The target is a UfSP1/2/DUB catalytic domain-containing protein from Mesangiospermae.

Target sequence: MQGWGCAYRSLQTIVSWYRLQQYSSIDVPSHREIQQVLVEIGDKDPSFIGSREWIGAIELSFVLDKLLGVSCKIINVRSGDELPEKCRELARHFETQGTPVMIGGGVLAYTLLGVDYNEASGDCAFLILDPHYTGADDLKKIVNGGWCGWKKSVDNKGRSFFLKDKFYNLLLPQRPNMV

Starting minibinder sequence: MTEEEIEEFVELAEQLVKNGEVAVPDVRGILSEEELERVKEVAKKRGRKSSSFLAVLLVIILFFKASKS

This is the structural model for those sequences.
Amino acid sequence: MQGWGCAYRSLQTIVSWYRLQQYSSIDVPSHREIQQVLVEIGDKDPSFIGSREWIGAIELSFVLDKLLGVSCKIINVRSGDELPEKCRELARHFETQGTPVMIGGGVLAYTLLGVDYNEASGDCAFLILDPHYTGADDLKKIVNGGWCGWKKSVDNKGRSFFLKDKFYNLLLPQRPNMV
Amino acid sequence: MTEEEIEEFVELAEQLVKNGEVAVPDVRGILSEEELERVKEVAKKRGRKSSSFLAVLLVIILFFKASKS
């Protein structure tokens, strides 16, 4: 149920970042407002407004362009096994652009809030907001319930958080090019 | 932010702390200089002075501020 809304929440986090960095004074859009933008630009039919339809990285990039005039880089990943290979690029993204990142996988979206990359071993951990969260906005419940936390490519039982038979994409919002 | 909120953020960051260097979103300027010093002081009282701890702490604060919008 909540999975339809996880990309919307990731977009809201990204817009909030632009506000807090003082690049924009727009209000963070509601779910309905995000849907309205997609209809206004011709991406979705009017019936999309008020629906429980999920959106992906491409839709988020359209909304960010419309609302903020910023571009996004999208990295496509064929398999969850290939995500650790992107860790260096993600670290450089955080250093140079500084935005939160969305990881999309099917109908689910994660908000990527950090990476911990060990260059010697190649090990990578991802600081993730899990899209299955449906509780109140209580940070204690989110963290204590495991909805936000570090995820390794392979857990302590040898299981992968990112699945080898699943496509992922990474949405990397960019800083405005205002000079 | 209240002192109680700062203590809560520090406690949550302790659950998420990494000992290595981490790369996180840019969190400079999300707090005033006064707020940042208060946050650092609470973390310091709990023995948390590392740059990676502070980075994770500020990301939690960013997420919380984003969720309130």

All structures and binding outcomes here are computational predictions, not measurements.

The first round makes Pro25Ser, Arg28Val and Phe63Leu in the binder, and predicted affinity falls sharply. Originally, loop residue Pro25 nestles among target Phe94, Thr99, Pro100 and Leu113, Arg28 has a backbone hydrogen bond with target Gln21, and Phe63 in helix 3 meets target Leu129. The variant cannot be placed reliably, so its contacts offer no explanation. The starting sequence remains the working design.

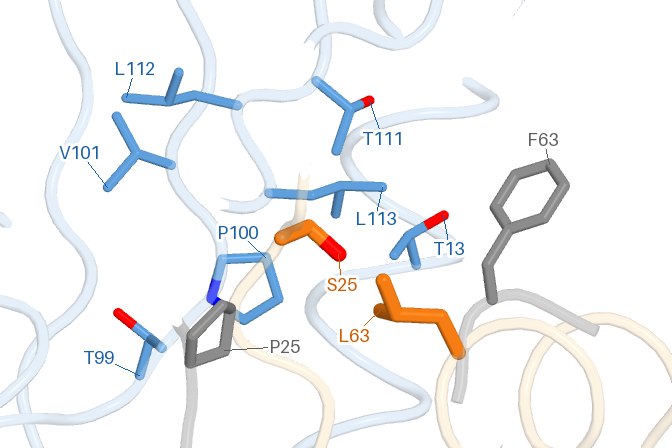
Pro25Ser and Phe63Leu are overlaid on the earlier pose, with old side chains gray, new ones orange, and target residues, including Thr99, Pro100 and Leu113, blue. Here and below, any dashes link polar atoms that lie close in one sampled model; the description keeps to bonds found in a majority of the models.

Round 2 tries Glu21Ala, Val22Met and Ala66Leu, which are predicted to be tolerated, with no real change in rank. Leu66 extends helix 3's contact from target Thr13 to Ser16, Trp17 and Leu20. In the binder loop, Ala21 gains backbone hydrogen bonds with target Asp116 and Tyr117, Met22 keeps valine's contacts with target Asp116 and Trp150, and Pro25 loses target Pro100. The added contacts bring no net benefit, and the edits are dropped.

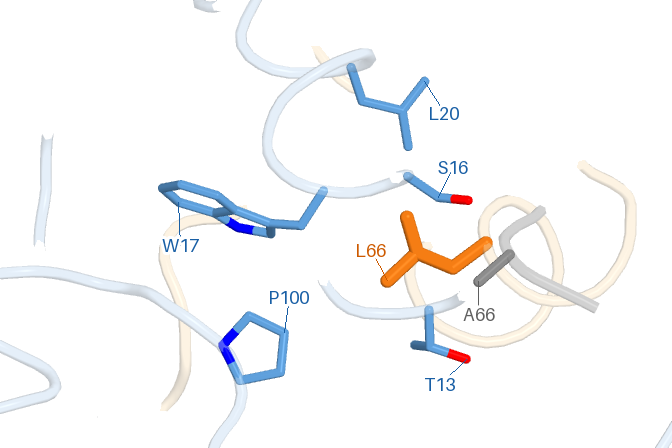
Ala66Leu is shown with target Thr13, Ser16, Trp17 and Leu20.

Lys18Tyr, in round 3, ranks about level with the working design and is not kept. This loop position gives up its salt bridge to target Asp116 but still lies against Asp116 and Trp150, and now reaches target Ala125 and Lys152. The ring's broader contact may offset the lost charge pair.

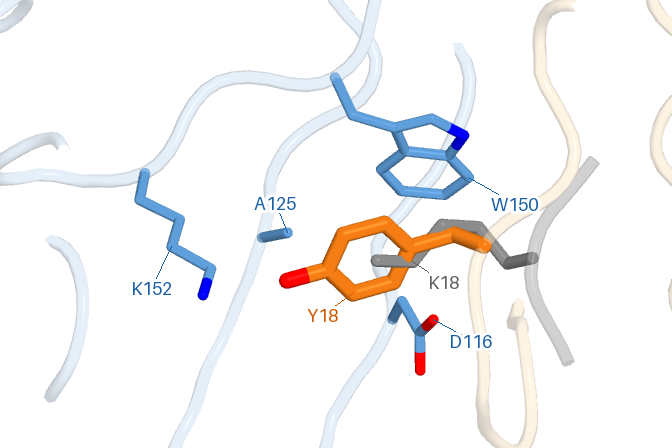
Lys18Tyr is shown among target Asp116, Ala125, Trp150 and Lys152.

Round 4 combines Phe9Met, Leu16Ala and Phe64Met, and the variant is predicted to bind far worse. In the working design, Phe9 in helix 1 and Phe64 in helix 3 both touch target Leu139, while Leu16 has a backbone hydrogen bond with target Trp150. Losing hydrophobic bulk may undermine this face or the binder's fold, but the discarded variant has no dependable pose to check.

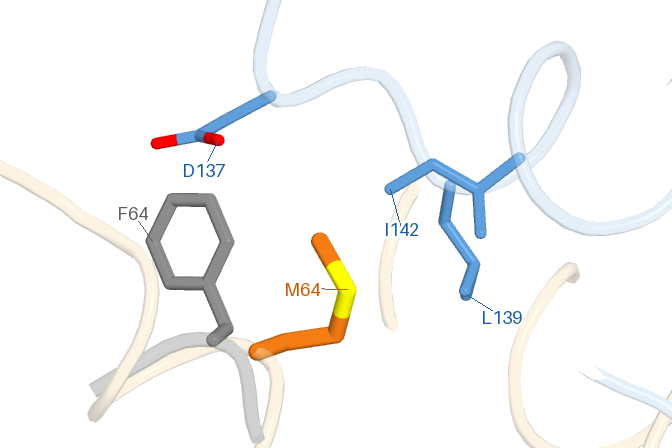
Phe64Met appears beside target Asp137, Leu139 and Ile142.

With Ser69Gln in round 5, predicted affinity rises. The binder's last residue exchanges contact with target Val28 for a hydrogen bond and close contact with target Arg19, while Ala66 slips off target Thr13. Glutamine's longer reach probably brings a polar partner within range. The edit enters the working design.

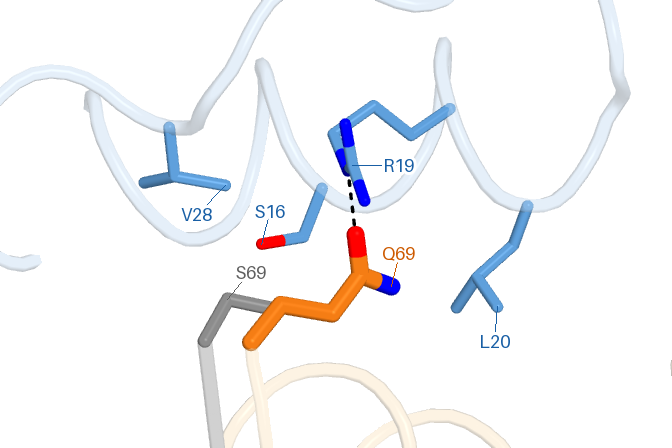
Ser69Gln is drawn with target Ser16, Arg19, Leu20 and Val28.

Round 6 tests Phe64Leu, which ranks lower and is set aside. Leucine still meets target Leu139, and binder Ala66 regains target Thr13, so the contacts do not explain the decline. An aromatic ring may cover this spot better than a smaller, branched side chain.

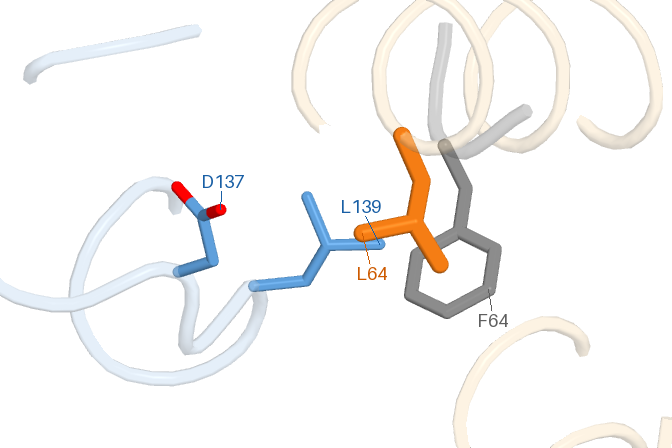
Phe64Leu is shown next to target Asp137 and Leu139.

Phe64Tyr and Ala66Met, paired in round 7, are predicted to be advantageous. Tyr64 keeps a ring against target Leu139. Where alanine only grazed the target, Met66 lies across its helix at Thr13, Ser16, Trp17 and Leu20, with a backbone hydrogen bond to Ser16. Binder Gln69 also gains hydrogen bonds to that serine, and binder Leu16 settles against target Trp150. Methionine plausibly fills spare room, but Leu66 reached the same residues in round 2 without a net gain, and neither edit is isolated here. Both are carried forward.

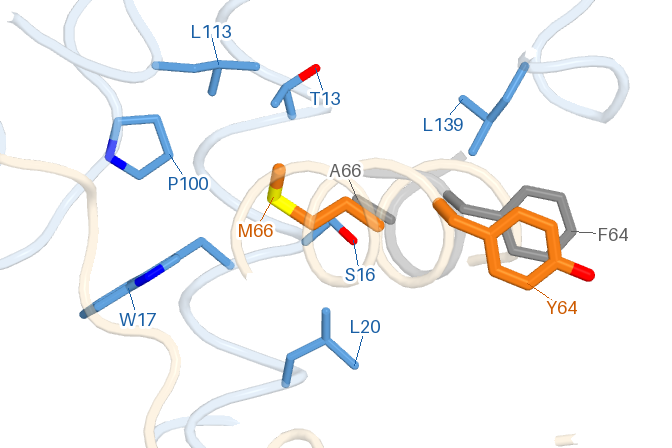
Ala66Met and Phe64Tyr appear with target Thr13, Ser16, Trp17, Leu20 and Leu139.

Round 8 brings Glu21Lys, Pro25Ile and Asp26Lys to the loop, and the design ranks far lower. Lys21 loses a backbone hydrogen bond with target Tyr117, while Ile25 gains one with target Leu113. Lys26 replaces the salt bridge to target Arg175 with a nearby like charge. Repulsion is a plausible cost, though any of these edits could contribute, and none is kept.

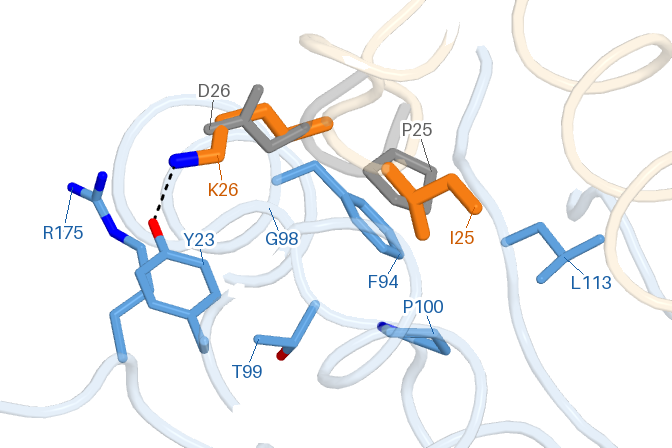
Pro25Ile and Asp26Lys are shown with target Phe94, Gly98, Leu113 and Arg175.

In round 9, Ala23Lys, Pro25Ile and Ile60Val are predicted to be severely damaging. Loop residue Lys23 forms a salt bridge with target Glu95 but loses alanine's contact with target Phe94. Ile25 again bonds to the backbone of target Leu113, and position 60 in helix 3 stays at the fringe of target Leu139. The new polar contacts are apparently not enough, and the working design stands.

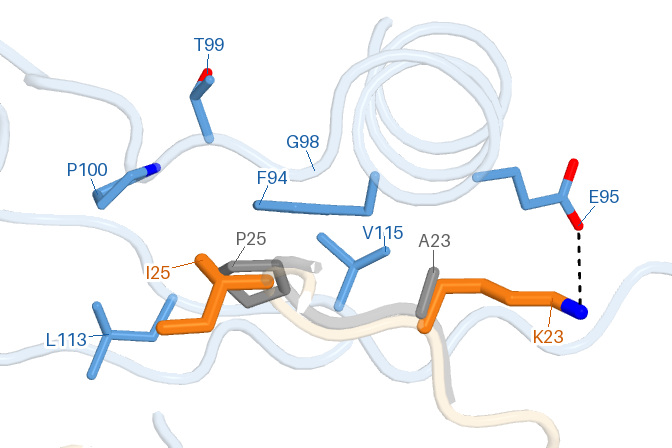
Pro25Ile and Ala23Lys are drawn near target Phe94, Glu95, Leu113 and Val115.

Round 10 takes just Pro25Ile and Asp26Lys, and predicted affinity falls steeply. Lys26 finds the backbone of target Glu95 but has no bridge to Arg175, while binder Ala23 and Leu62 lose target Phe94 and Trp17, respectively. The pair is rejected, and it shows that a loss like that of round 8 does not require Glu21Lys.

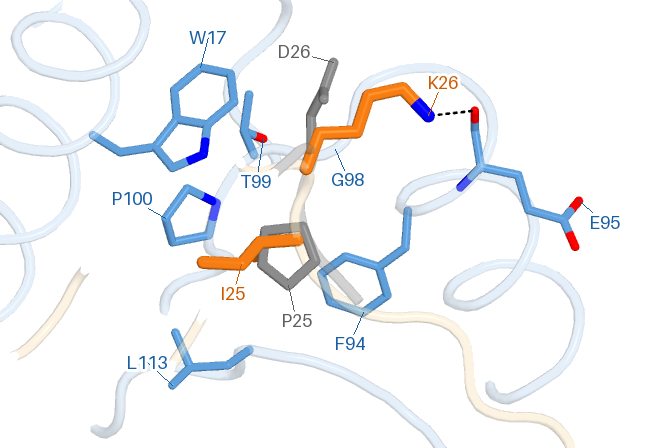
Pro25Ile and Asp26Lys appear among target Trp17, Phe94, Glu95 and Gly98.

Gly20Glu, Arg28Leu and Met66Tyr make up round 11, which is predicted to bind much worse. Tyr66 touches target Gln12, Thr13 and Ser16 but leaves Trp17 and Leu20, suggesting that a rigid ring cannot follow methionine's path. In the loop, Glu20 finds no lasting partner, and binder Lys18 loses its salt bridge. Leu28 removes a like charge near target Arg175 but also loses the backbone hydrogen bond with target Gln21. Blame cannot be divided, and all are dropped.

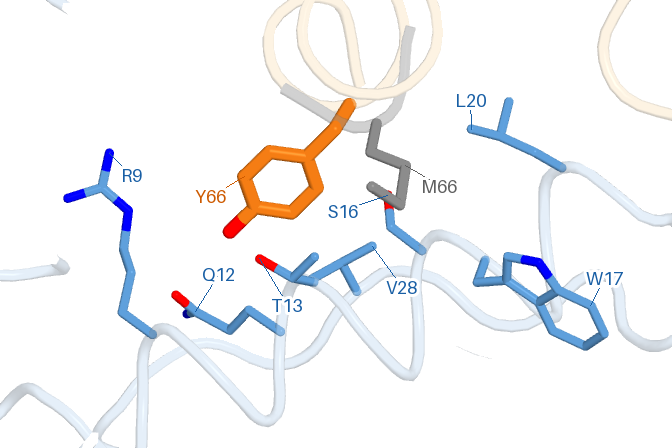
Met66Tyr is shown with target Gln12, Thr13, Ser16, Trp17 and Leu20.

Round 12 isolates Asp26Lys, which ranks far below the working design and is discarded. Lysine retains backbone hydrogen bonds with target Trp17 and Gly98 but loses the one with Gln21, along with the salt bridge to Arg175. A new bridge from binder Lys68 to target Asp137 does not compensate. The likely lesson is that the site beside Arg175 suits a short, acidic side chain.

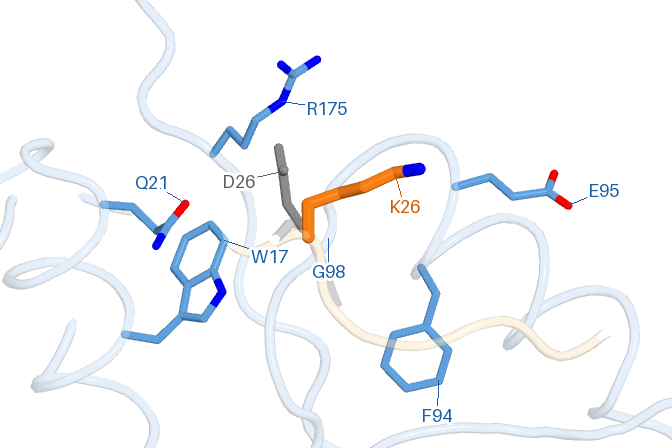
Asp26Lys is drawn with target Trp17, Gln21, Glu95, Gly98 and Arg175.

Round 13 introduces Ile30Leu, Ser67Met and Lys68Gln, and the result is predicted to bind better. Ser67 in helix 3 only brushed target Ala136, whereas methionine rests against target Ile142. Neither Leu30 in the loop nor Gln68 in helix 3 holds a steady contact. Added hydrophobic contact is the most visible explanation, although the other edits could act through the binder's shape or charge. All three join the working design.

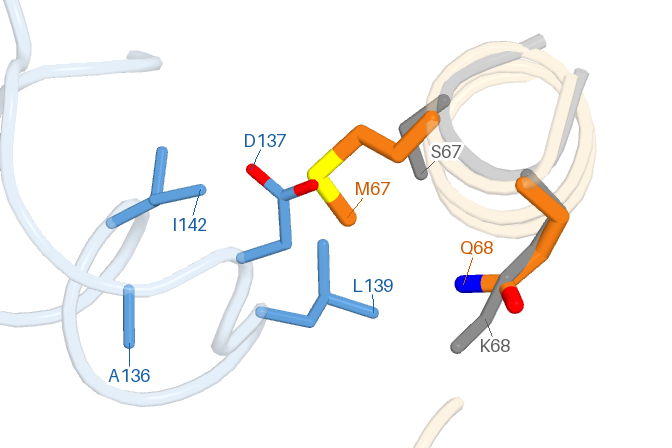
Ser67Met and Lys68Gln appear beside target Ala136, Asp137, Leu139 and Ile142.

With Lys18Gly, Pro25Ile and Lys49Ser in round 14, predicted affinity drops a long way. Gly18 loses the salt bridge to target Asp116 and most contact with it and Trp150, with no ring to compensate as in round 3. Ile25 adds target Pro100, but binder Ala23 again leaves target Phe94. Loop position 49 has no stable target partner before or after. The edits are not adopted.

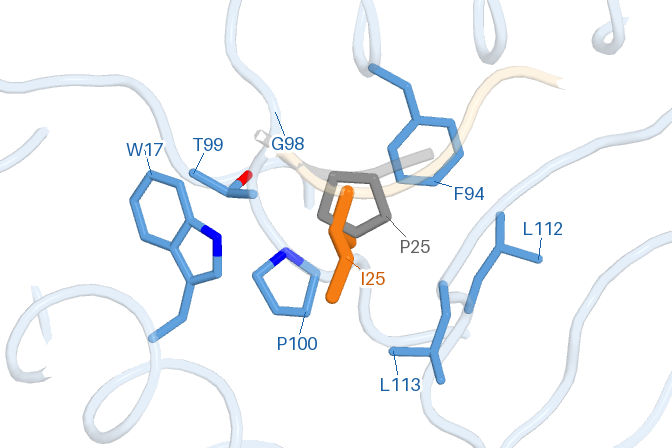
Pro25Ile is shown among target Phe94, Thr99, Pro100 and Leu113.

Round 15 pairs Pro25Ile with Val27Ala and ranks far lower, leaving the working design unchanged. Loop position 27 only skims target Gln21 with either side chain. Ile25 adds target Gly98 and Pro100, yet binder Ala23 loses target Phe94, and binder Leu62 shifts from target Trp17 to Leu20. Making room for isoleucine may displace its neighbors.

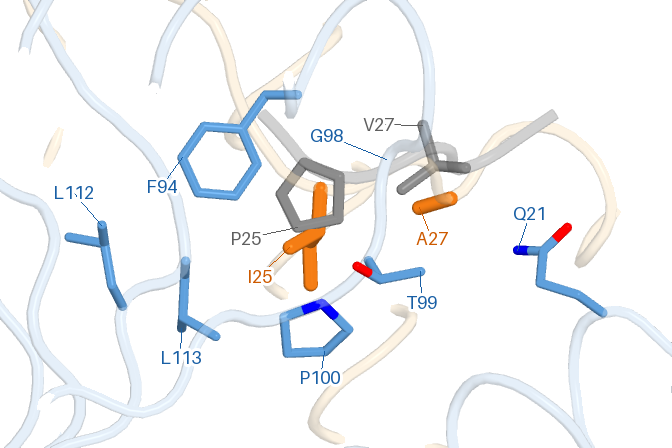
Pro25Ile and Val27Ala are drawn with target Gln21, Phe94, Pro100 and Leu113.

The loop edits of round 16, Gly20Gln, Glu21Ile and Val24Phe, are predicted to be highly damaging. Gln20 gains a backbone hydrogen bond with target Asp116, and Ile21 moves from marginal contact onto target Gly114 and Trp150, while Phe24 stays as peripheral as valine. Binder Leu16 and Val59, however, lose their hold on target Trp150 and Leu113, respectively. The bulkier loop may unseat the helices, and it is not retained.

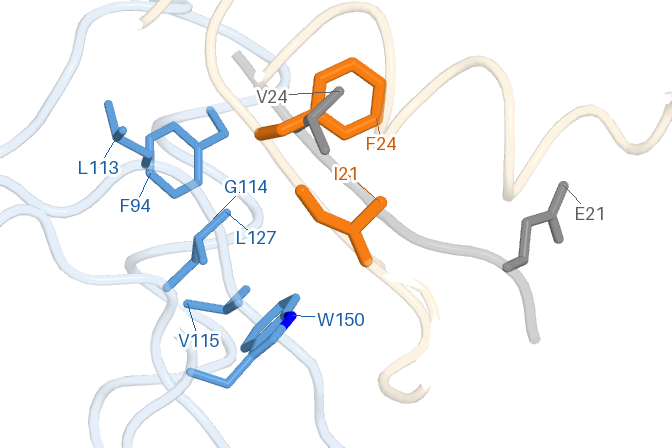
Glu21Ile and Val24Phe are shown near target Phe94, Gly114 and Trp150, with the old binder overlaid on the new pose.

Round 17 tests Pro25Ile alone, and it is predicted to bind far worse. Isoleucine keeps target Phe94 and Leu113, swaps Thr99 for Pro100, and adds the backbone hydrogen bond with Leu113. Elsewhere, binder Leu16, Ala23 and Arg28 lose contacts with target Trp150, Phe94 and Gln21, respectively. Position 23 loses Phe94 in every Ile25 variant, suggesting that proline's constrained backbone shapes the loop to fit. This edit could by itself account for the earlier losses that included it, so its companions there, apart from Asp26Lys, remain unjudged. Proline stays.

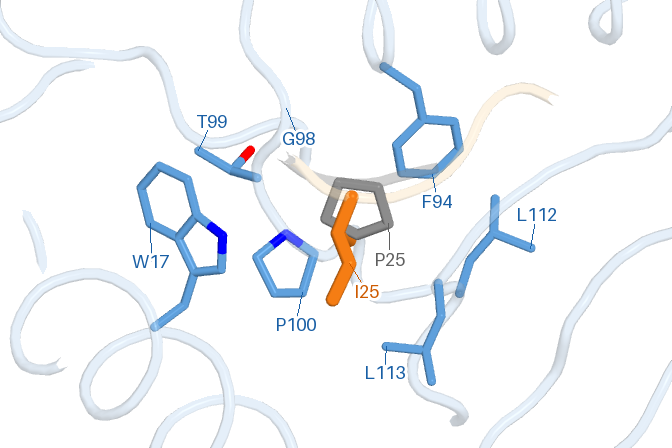
Pro25Ile appears with target Phe94, Gly98, Thr99, Pro100 and Leu113.

Round 18 applies Lys18Trp, Val22His and Val59Asn, and predicted affinity falls heavily. Trp18 forfeits the salt bridge to target Asp116, while His22 hydrogen-bonds to that aspartate but leaves target Trp150. In helix 3, Asn59 trades nonpolar contact with target Leu113 for a hydrogen bond to its backbone. Polar groups may be poor substitutes on these hydrophobic surfaces, though the effects are not separated. The edits are rejected.

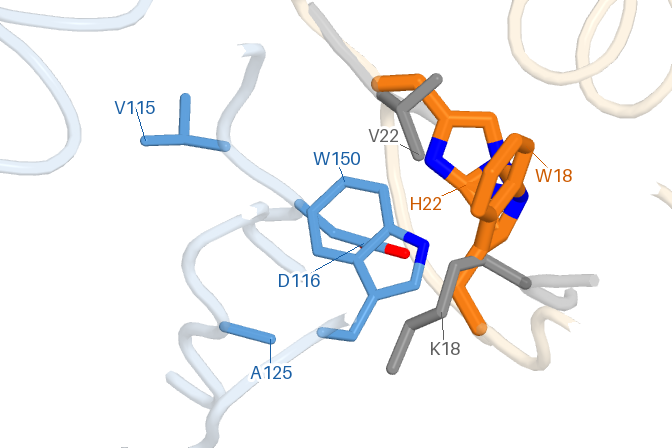
Lys18Trp and Val22His are shown with target Val115, Asp116, Ala125 and Trp150.

The best design overall is the working design from round 13, which carries Ile30Leu, Phe64Tyr, Ala66Met, Ser67Met, Lys68Gln and Ser69Gln. It ranks far higher than the start, and its interface is modelled with confidence.

Final sequence: MTEEEIEEFVELAEQLVKNGEVAVPDVRGLLSEEELERVKEVAKKRGRKSSSFLAVLLVIILFYKMMQQ

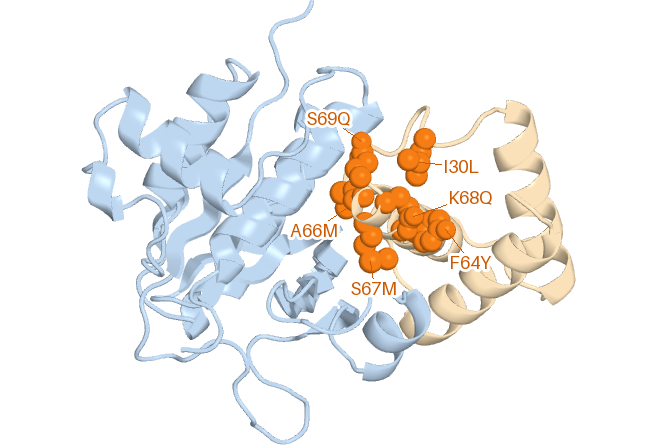
The whole final complex is shown with the target pale blue, the binder pale orange, and side chains that differ from the start as orange spheres.

The predictions favor preserving the binder's loop, above all Pro25 against target Phe94 and Leu113, and Asp26 paired with target Arg175. Single edits support both. Position 18 accepts lysine or tyrosine beside target Asp116 and Trp150. Binder Phe9, Leu16, Val22, Ala23, Val59 and Phe63 supply nonpolar contacts that appear worth keeping, though the evidence comes from combined edits.

The predicted gains involve the end of helix 3 and the tail. They favor an aromatic ring at 64 against target Leu139 and glutamine at 69 reaching target Arg19 and Ser16. With less certainty about individual credit, they also favor flexible, hydrophobic methionines at 66, against target Trp17 and Leu20, and at 67, against target Ile142. They argue against isoleucine at 25, lysine at 26 and leucine at 64, and more tentatively against tyrosine at 66, a bulkier loop at 20 to 24, and polar replacements at 22 and 59.